# Substitutions in a minibinder against a DUF5615 protein

The starting design is an 80-residue minibinder that lays its third helix across a DUF5615 domain-containing protein from Cytophagales and pairs a short strand with the target's last strand.

Target sequence: MIELLADENVEGRVIRLLRSEGYTVTSIQETLGGVADETVLKTAVSSATVLLTGDSDFGKLHFQKGHIHSGILFYRLPKITSEEKGQIILRTLRDYSDKLINAFTVVTAKKVRIRKL

Starting binder sequence: SDDERIDRTEREVYKVVRGLSFGEAMRYVKDLKRRLMREARSERERELAEEIEAALIQVVFAVATGAPGGPVIEVDLENQ

Predicted starting complex, target first:
Amino acid sequence: MIELLADENVEGRVIRLLRSEGYTVTSIQETLGGVADETVLKTAVSSATVLLTGDSDFGKLHFQKGHIHSGILFYRLPKITSEEKGQIILRTLRDYSDKLINAFTVVTAKKVRIRKL
Amino acid sequence: SDDERIDRTEREVYKVVRGLSFGEAMRYVKDLKRRLMREARSERERELAEEIEAALIQVVFAVATGAPGGPVIEVDLENQ
Repeated sequence: MIELLADENVEGRVIRLLRSEGYTVTSIQETLGGVADETVLKTAVSSATVLLTGDSDFGKLHFQKGHIHSGILFYRLPKITSEEKGQIILRTLRDYSDKLINAFTVVTAKKVRIRKL
Repeated sequence: SDDERIDRTEREVYKVVRGLSFGEAMRYVKDLKRRLMREARSERERELAEEIEAALIQVVFAVATGAPGGPVIEVDLENQ
């Protein structure tokens, strides 16, 4: 089962839904001691974890720090609730699990686009 | 079609961003999306602008990692 690193902009309700369905989700927003920085990112790289993000600016941090993840799941889901975002993300994880490793995946309301890295 | 528009835009943007730093490329894509949103006349056009930006972020990432443009798997999500 894939593991997820959620950036600081992923809504708490999304994280809770994914965890309730059995996914291991490490949340940058929830980092203890307020250390949502290089340490968490280094852990993600070493664990072969898929990055979950709704914010394109997060990619800048990855390249500035030289980090390479085992995959990125980027969602662009404006105008829907956090609950609906969670359901779409959950469905994507269930339906395409093995395809998400070493891929840059984009999820919109209408499509999932998976590009292997 | 919308898919053809996205594919065409990807090819055009690739030529520009292949010579840019990651930060410059992301700025270029965000500026392009901003322009598309200003020009949009309908909700459909605004949705397309969001999809174009999302696809272009994939392109910028592929350029930055040196990964060739591998096959893209697209799956329609019917939410109704």

On the binder's third helix, Ile57 and Phe61 meet a hydrophobic patch that includes target Phe63, Phe74 and Phe104, while binder Gln58 hydrogen bonds to the target's backbone. Around them, acidic binder residues form salt bridges with target arginines and lysines.

All structures and binding effects here are computed, and none has been tested experimentally. Each mutant is made from and compared with the reference, the best binder up to that point.

## Val59 to Leu

Calculations indicate that Val59 to Leu favors complex formation. Neither side chain keeps steady contact with the target from this third-helix position, but binder Pro68 and Pro71 gain backbone hydrogen bonds to target Arg115 and Lys116, respectively. Leucine may therefore help indirectly by settling the loop. This mutant becomes the reference.

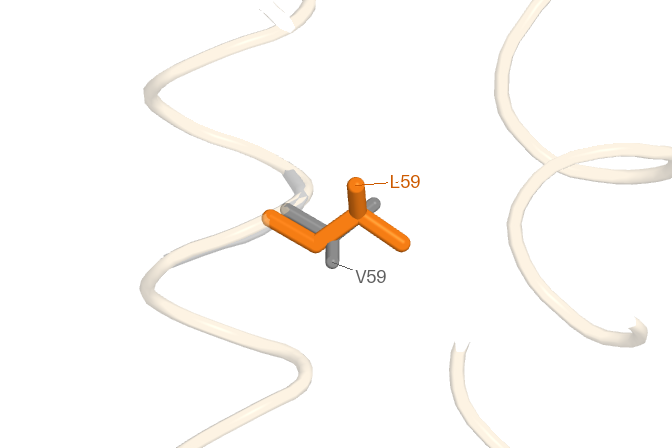
Val59 to Leu, with the old side chain gray and the new one orange; target residues, blue in close-ups, are too distant to appear here. The close-ups each come from a single predicted structure, whose polar contacts are dashed; the text goes by what most predictions agree on, which may be fewer bonds.

## Ile57 to Val

Ile57 to Val leaves predicted affinity about unchanged. The shorter side chain on the third helix still meets target Ser56 and Phe74 but no longer reaches target Phe58. The patch appears to tolerate this small trim, and the reference keeps isoleucine.

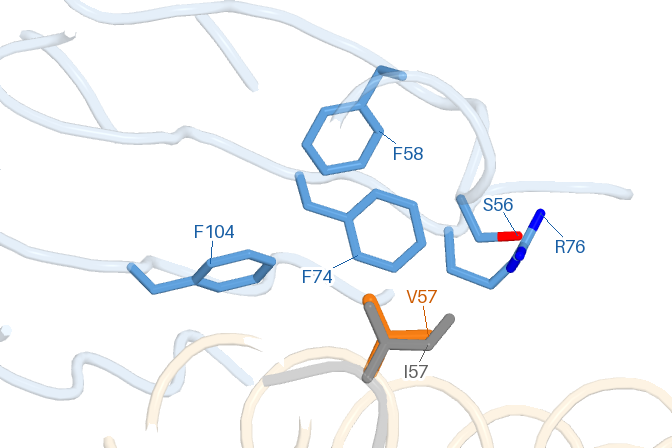
Ile57 to Val, with target Ser56, Phe58, Phe74, Arg76 and Phe104.

## Ala55 to Val

With Ala55 changed to Val, the binder's hold is expected to tighten greatly. Alanine on the third helix only grazes target Arg113, whereas valine rests against it, probably using the nonpolar stretch of the arginine side chain. Although binder Glu50 loses its packing against target Arg76, Val55 joins Leu59 in the reference.

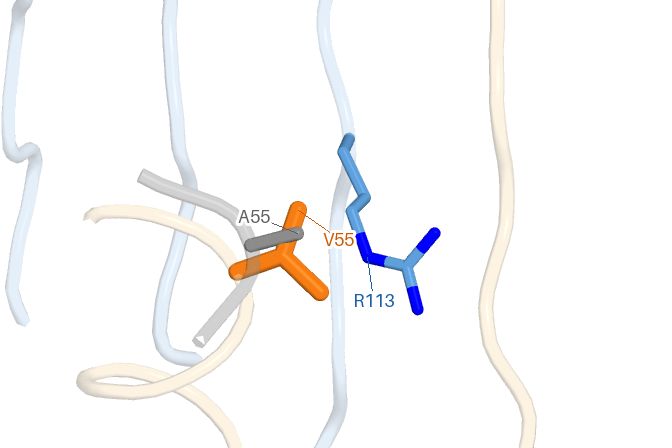
Ala55 to Val beside target Arg113.

## Arg35 to Glu

Checked in silico, Arg35 to Glu looks neutral. Neither residue has a lasting target contact from the second helix, which may explain why reversing the charge matters so little. Binder Glu50 regains its packing against target Arg76, but the reference stands.

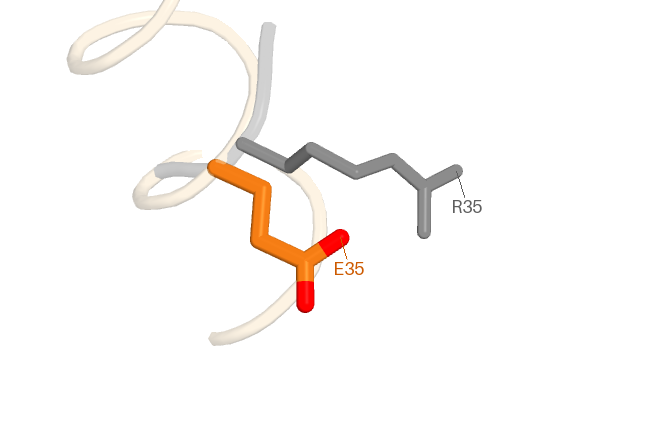
Arg35 to Glu, with no target residue near enough to draw.

## Val55 to Leu and Glu78 to Ala

Predicted affinity with Val55 to Leu and Glu78 to Ala shows no real departure from the reference. Leucine keeps the contact with target Arg113 and adds target Val106, while alanine in the binder's tail largely lets go of target Lys110. Binder Gln58 also loses a hydrogen bond to target Arg113. Position 55 seems to accept either aliphatic residue, though opposing effects could cancel. Neither substitution is kept.

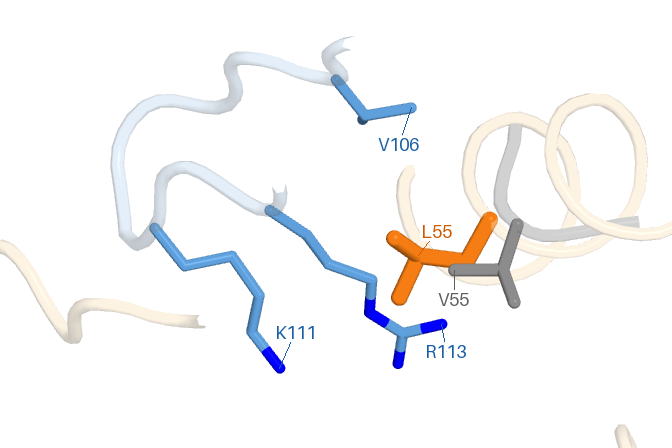
Val55 to Leu, with target Val106, Lys111 and Arg113.

## Ala62 to Arg and Glu78 to Asp

Calculations indicate that Ala62 to Arg with Glu78 to Asp disfavors complex formation. Alanine on the third helix only brushes target Arg115 and Leu117, whereas arginine brings a positive charge against Arg115. Binder Glu10 loses its salt bridges to target Arg113 and Arg115, while binder Asp78 preserves the contact with target Lys110. Repulsion is a plausible cause, but the substitutions are not separated, and both are dropped.

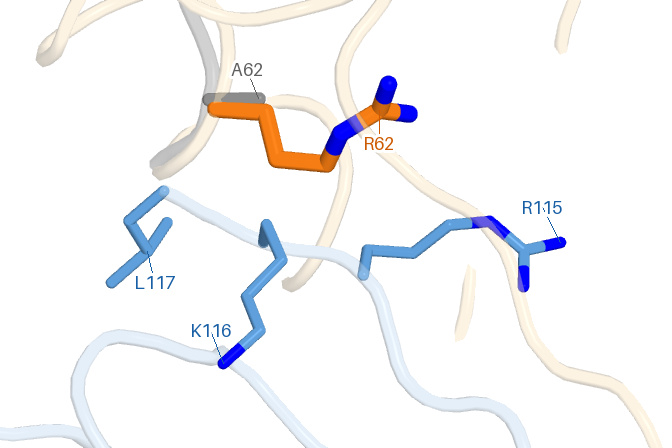
Ala62 to Arg, with target Arg115, Lys116 and Leu117.

## Val72 to Met

Val72 to Met keeps modeled affinity about where it was. Valine on the binder's strand lies against target Arg113 and Arg115, and methionine retains only the latter. Target Arg113 trades contacts with binder Glu10 and Gln58 for salt bridges with binder Asp3 and Glu51, which may compensate. Valine stays.

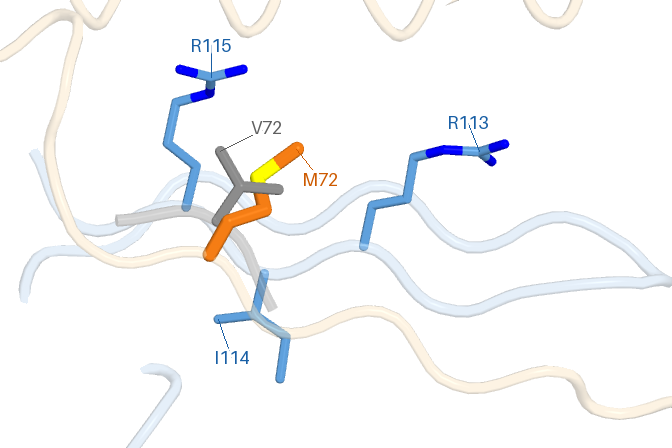
Val72 to Met, with target Arg113, Ile114 and Arg115.

## Ala62 to Met and Thr65 to Met

When Ala62 and Thr65 both become Met, the binder's hold is predicted to loosen. Light contacts at the end of the third helix become fuller ones, with both methionines meeting target Leu117 and Met62 also meeting target Arg115. However, binder Ala54 loses target Phe74 and Val106, and binder Ile57 loses target Phe104. The added bulk may lever the helix off the hydrophobic patch. Neither substitution is retained.

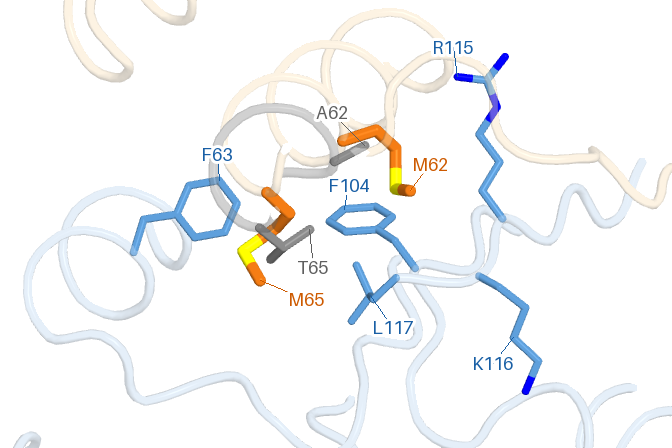
Ala62 to Met and Thr65 to Met, with target Phe63, Phe104, Arg115, Lys116 and Leu117.

## Gln58 to Arg

In silico, Gln58 to Arg looks like a severe downgrade. From the middle of the third helix, glutamine hydrogen bonds to the backbone of target Phe104 and Arg113 and fits against target Val106 and Arg115. The mutant cannot be placed reliably on the target, so its contacts are unknown. Arginine is longer, positively charged and unable to accept hydrogen bonds as an amide does, so it probably suits this site poorly. Glutamine remains.

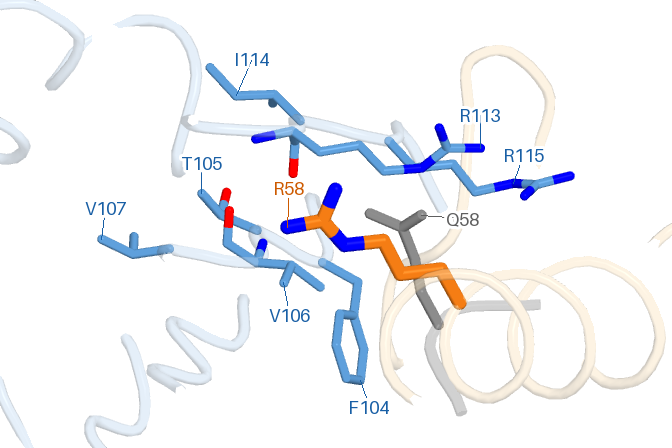
Gln58 to Arg laid onto the reference's pose, with target residues including Phe104, Val106, Arg113 and Arg115.

## Phe61 to Ile and Pro71 to Glu

Computed affinity with Phe61 to Ile and Pro71 to Glu declines from the reference. The phenylalanine on the third helix spans target Phe58, Phe63, Ile72 and Phe104, while isoleucine reaches only Phe104. Binder Ala54 and Ile57 lose packing too. In the loop, glutamate preserves proline's backbone hydrogen bond to target Lys116, so the missing ring is the likelier cause. The pair is set aside.

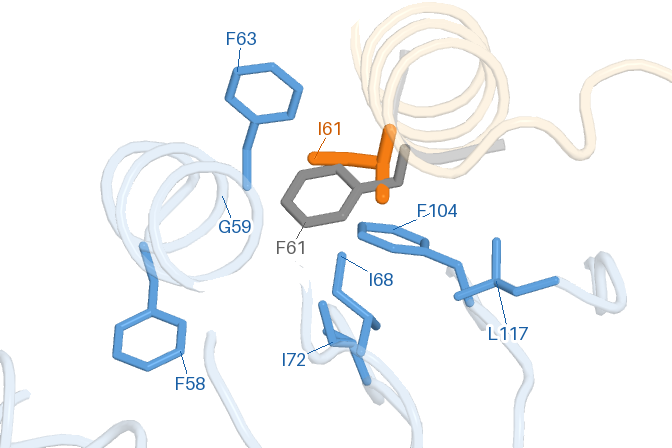
Phe61 to Ile, with target residues including Phe58, Phe63, Ile72 and Phe104.

## Ile73 to Tyr

Calculations indicate that Ile73 to Tyr is neutral toward complex formation. Both residues touch target Lys99 and pair with the backbone of target Ile114. Tyrosine adds packing against target Tyr96 and Ile114 without evident benefit, suggesting that backbone pairing matters more at this strand position. The reference is unchanged.

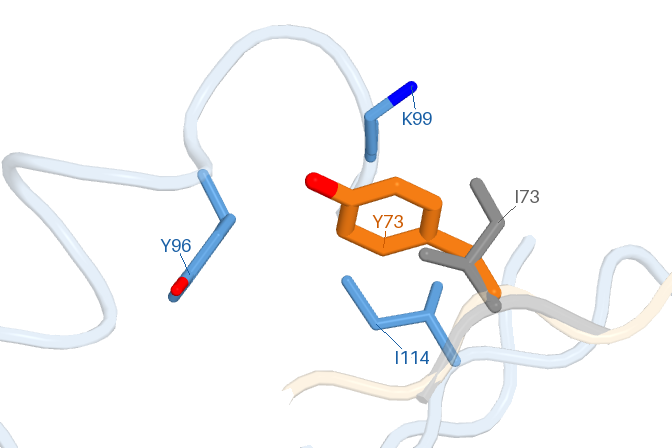
Ile73 to Tyr, with target Tyr96, Lys99 and Ile114.

## Glu43 to Asp

Glu43 to Asp does little to the binder's predicted affinity. Either acid, near the start of the third helix, forms a salt bridge with target Lys79, so the shorter reach appears sufficient. The reference keeps glutamate.

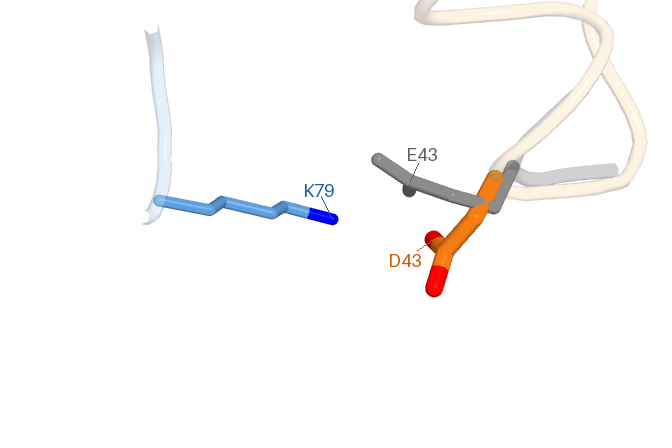
Glu43 to Asp beside target Lys79.

## Phe22 to Asn and Phe61 to Leu

With Phe22 to Asn and Phe61 to Leu present, the hold is expected to loosen sharply. On the second helix, Phe22 only skims target Gly59, and asparagine instead meets target Phe63. Leucine at binder position 61 keeps target Phe58, Phe63 and Phe104 but loses Ile72, and binder Ala54 parts from target Val106. A flat ring may fill this patch better, though either substitution could account for the large decline. Both are rejected.

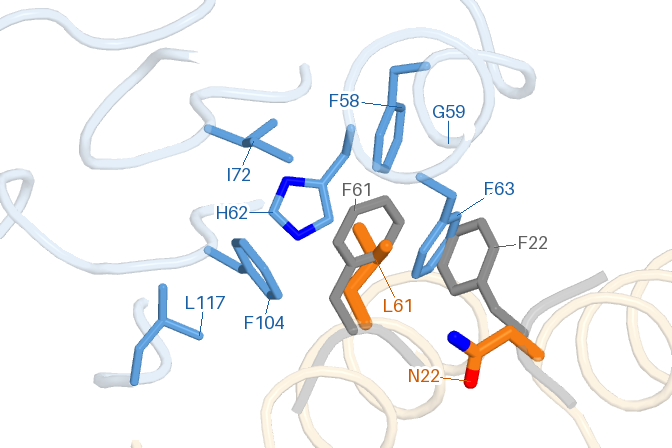
Phe61 to Leu and Phe22 to Asn, with target residues including Phe58, Gly59, Phe63, Ile72 and Phe104.

## Asp2 to Ile

Checked computationally, Asp2 to Ile makes no appreciable difference. This position at the start of the first helix has no stable target contact with either side chain, consistent with its indifference to the lost charge. Aspartate stays.

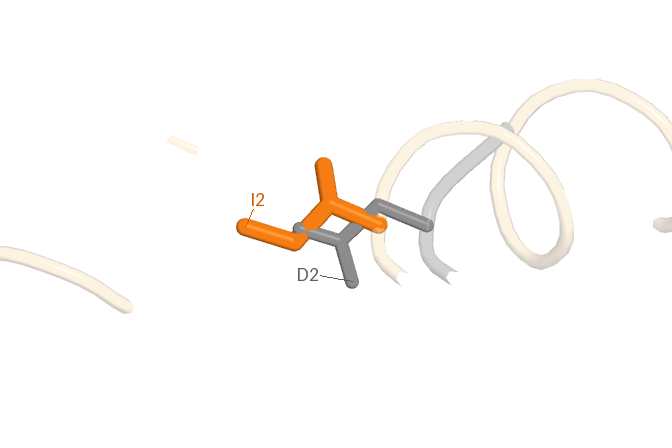
Asp2 to Ile, with no target residue close enough to show.

## Glu50 to Tyr and Val75 to Phe

Modeled affinity with Glu50 to Tyr and Val75 to Phe stays level with the reference. On the third helix, tyrosine replaces a salt bridge to target Arg76 with packing. On the strand, phenylalanine keeps valine's contact with target Tyr96 and backbone bond to target Val112, and adds target Lys99 and Ile114. Meanwhile, binder Ile73 loses target Lys99, and binder Pro71 loses its bond to target Lys116. Gains and losses may balance, and neither substitution is adopted.

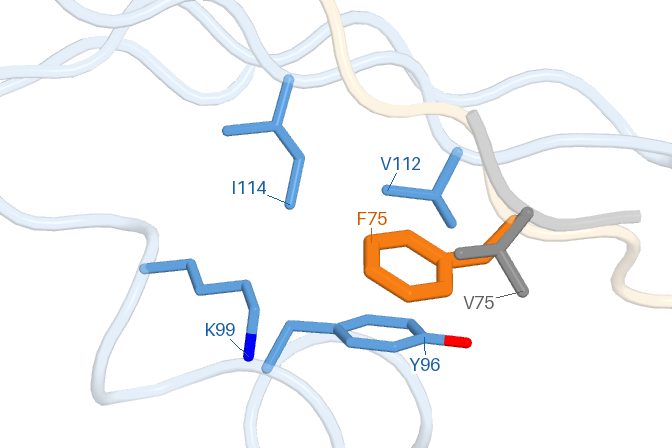
Val75 to Phe, with target Tyr96, Lys99, Val112 and Ile114.

## Ala67 to Met

Calculations indicate that Ala67 to Met neither favors nor disfavors the complex. Alanine in the binder's loop lies just within reach of target Lys116 and Leu117, and methionine settles against Leu117. That contact may be too peripheral to repay ordering a flexible side chain. Alanine is kept.

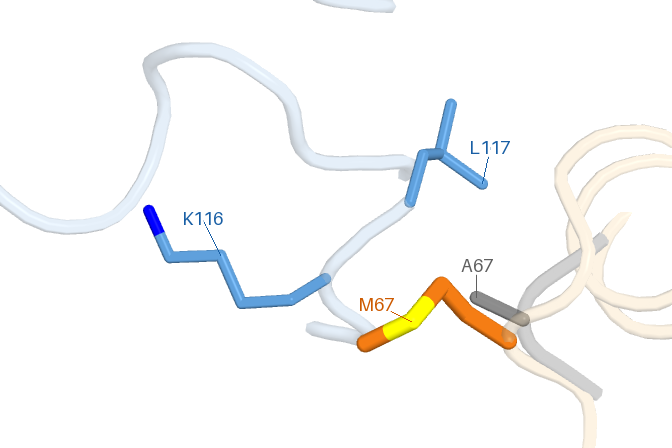
Ala67 to Met, with target Lys116 and Leu117.

## Glu47 to Leu and Thr65 to Ala

Together, Glu47 to Leu and Thr65 to Ala raise predicted affinity. Early in the third helix, Glu47 has no persistent target contact in the reference, and leucine lightly touches target Pro78. At the far end, alanine sits against target Leu117, which threonine only grazes. A closer fit or the strong helix preference of both new residues could help, but neither can be credited alone. Both enter the reference.

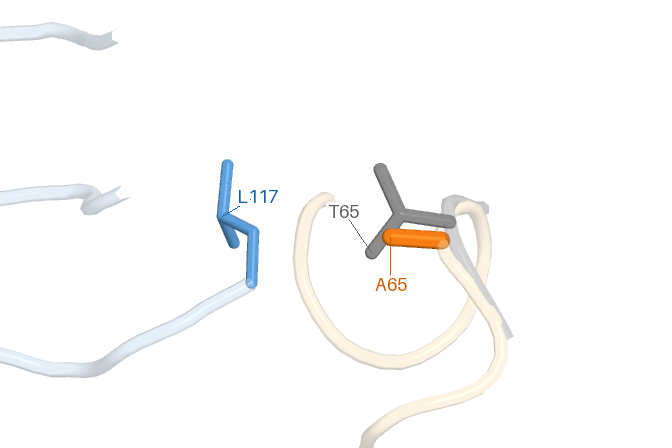
Thr65 to Ala beside target Leu117.

## Pro71 to Glu

With Pro71 to Glu alone, the binder's grip is predicted to hold steady. The loop's hydrogen bond to target Lys116 runs between backbones and survives the substitution. Although the reference has since changed, this points to Phe61 to Ile as the cause of the decline when the two were combined. Proline remains.

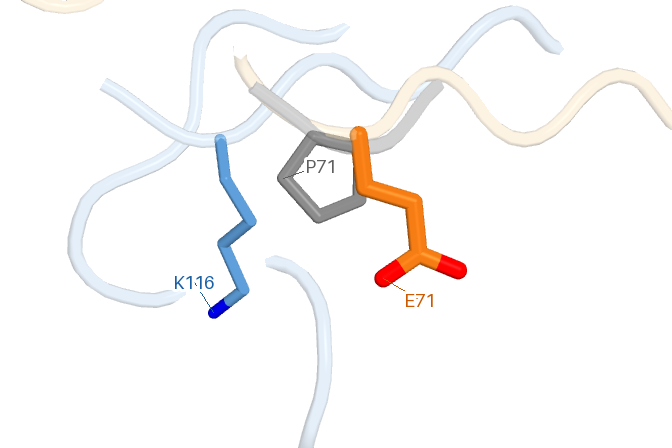
Pro71 to Glu beside target Lys116.

## Val72 to Gln

In silico, Val72 to Gln looks like an even trade. Valine's packing against target Arg113 and Arg115 gives way to faint contact with target Ile114 and Arg115. As with methionine here, target Arg113 exchanges its salt bridge to binder Glu10 for one to binder Glu51, suggesting an adaptable charged surface. The reference keeps valine.

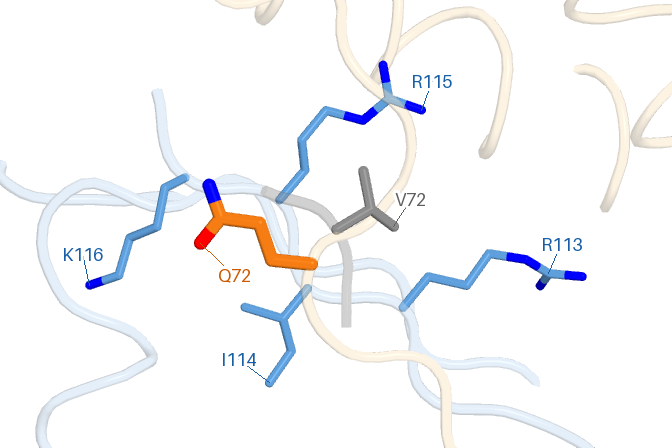
Val72 to Gln, with target Arg113, Ile114, Arg115 and Lys116.

## The resulting design and what the target wants

The best design carries Glu47 to Leu, Ala55 to Val, Val59 to Leu and Thr65 to Ala. It is predicted to bind far better than the start, and its interface is modeled with confidence.

Final binder sequence: SDDERIDRTEREVYKVVRGLSFGEAMRYVKDLKRRLMREARSERERLLAEEIEAVLIQLVFAVAAGAPGGPVIEVDLENQ

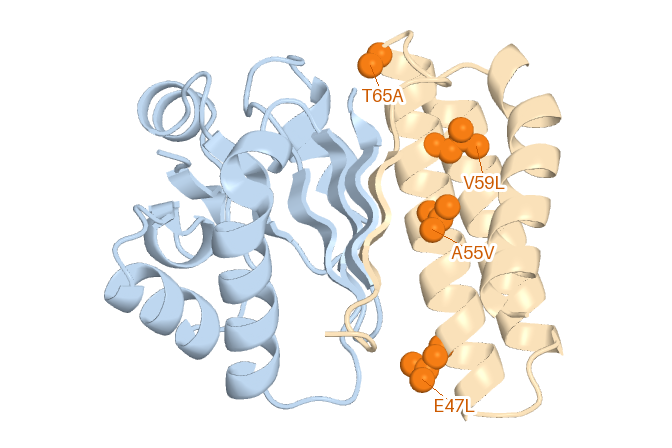
The final complex, with the target pale blue, the binder pale orange and side chains that differ from the start as orange spheres.

The predictions favor an interface centered on the binder's third helix, with glutamine at 58 to bond to the target's backbone and phenylalanine at 61 to fill the aromatic patch. Aliphatic residues support them: isoleucine or valine at 57, valine or probably leucine at 55 against target Arg113, and leucine at 59, which seems to act indirectly. Leucine at 47 and alanine at 65 are favored as a pair.

Binder positions 71, 73, 75 and 77 supply backbone pairing, and the larger side chains tried along this stretch bring no predicted gain. Acidic binder residues such as Glu10, Glu43, Glu53 and Glu74 complement the target's basic surface, although some individual salt bridges appear replaceable.

The predictions argue most clearly against arginine at binder position 58. With less certainty, because the evidence comes from paired substitutions, they also discourage losing the ring at 61, asparagine at 22, positive charge at 62 and added bulk at 62 and 65 together.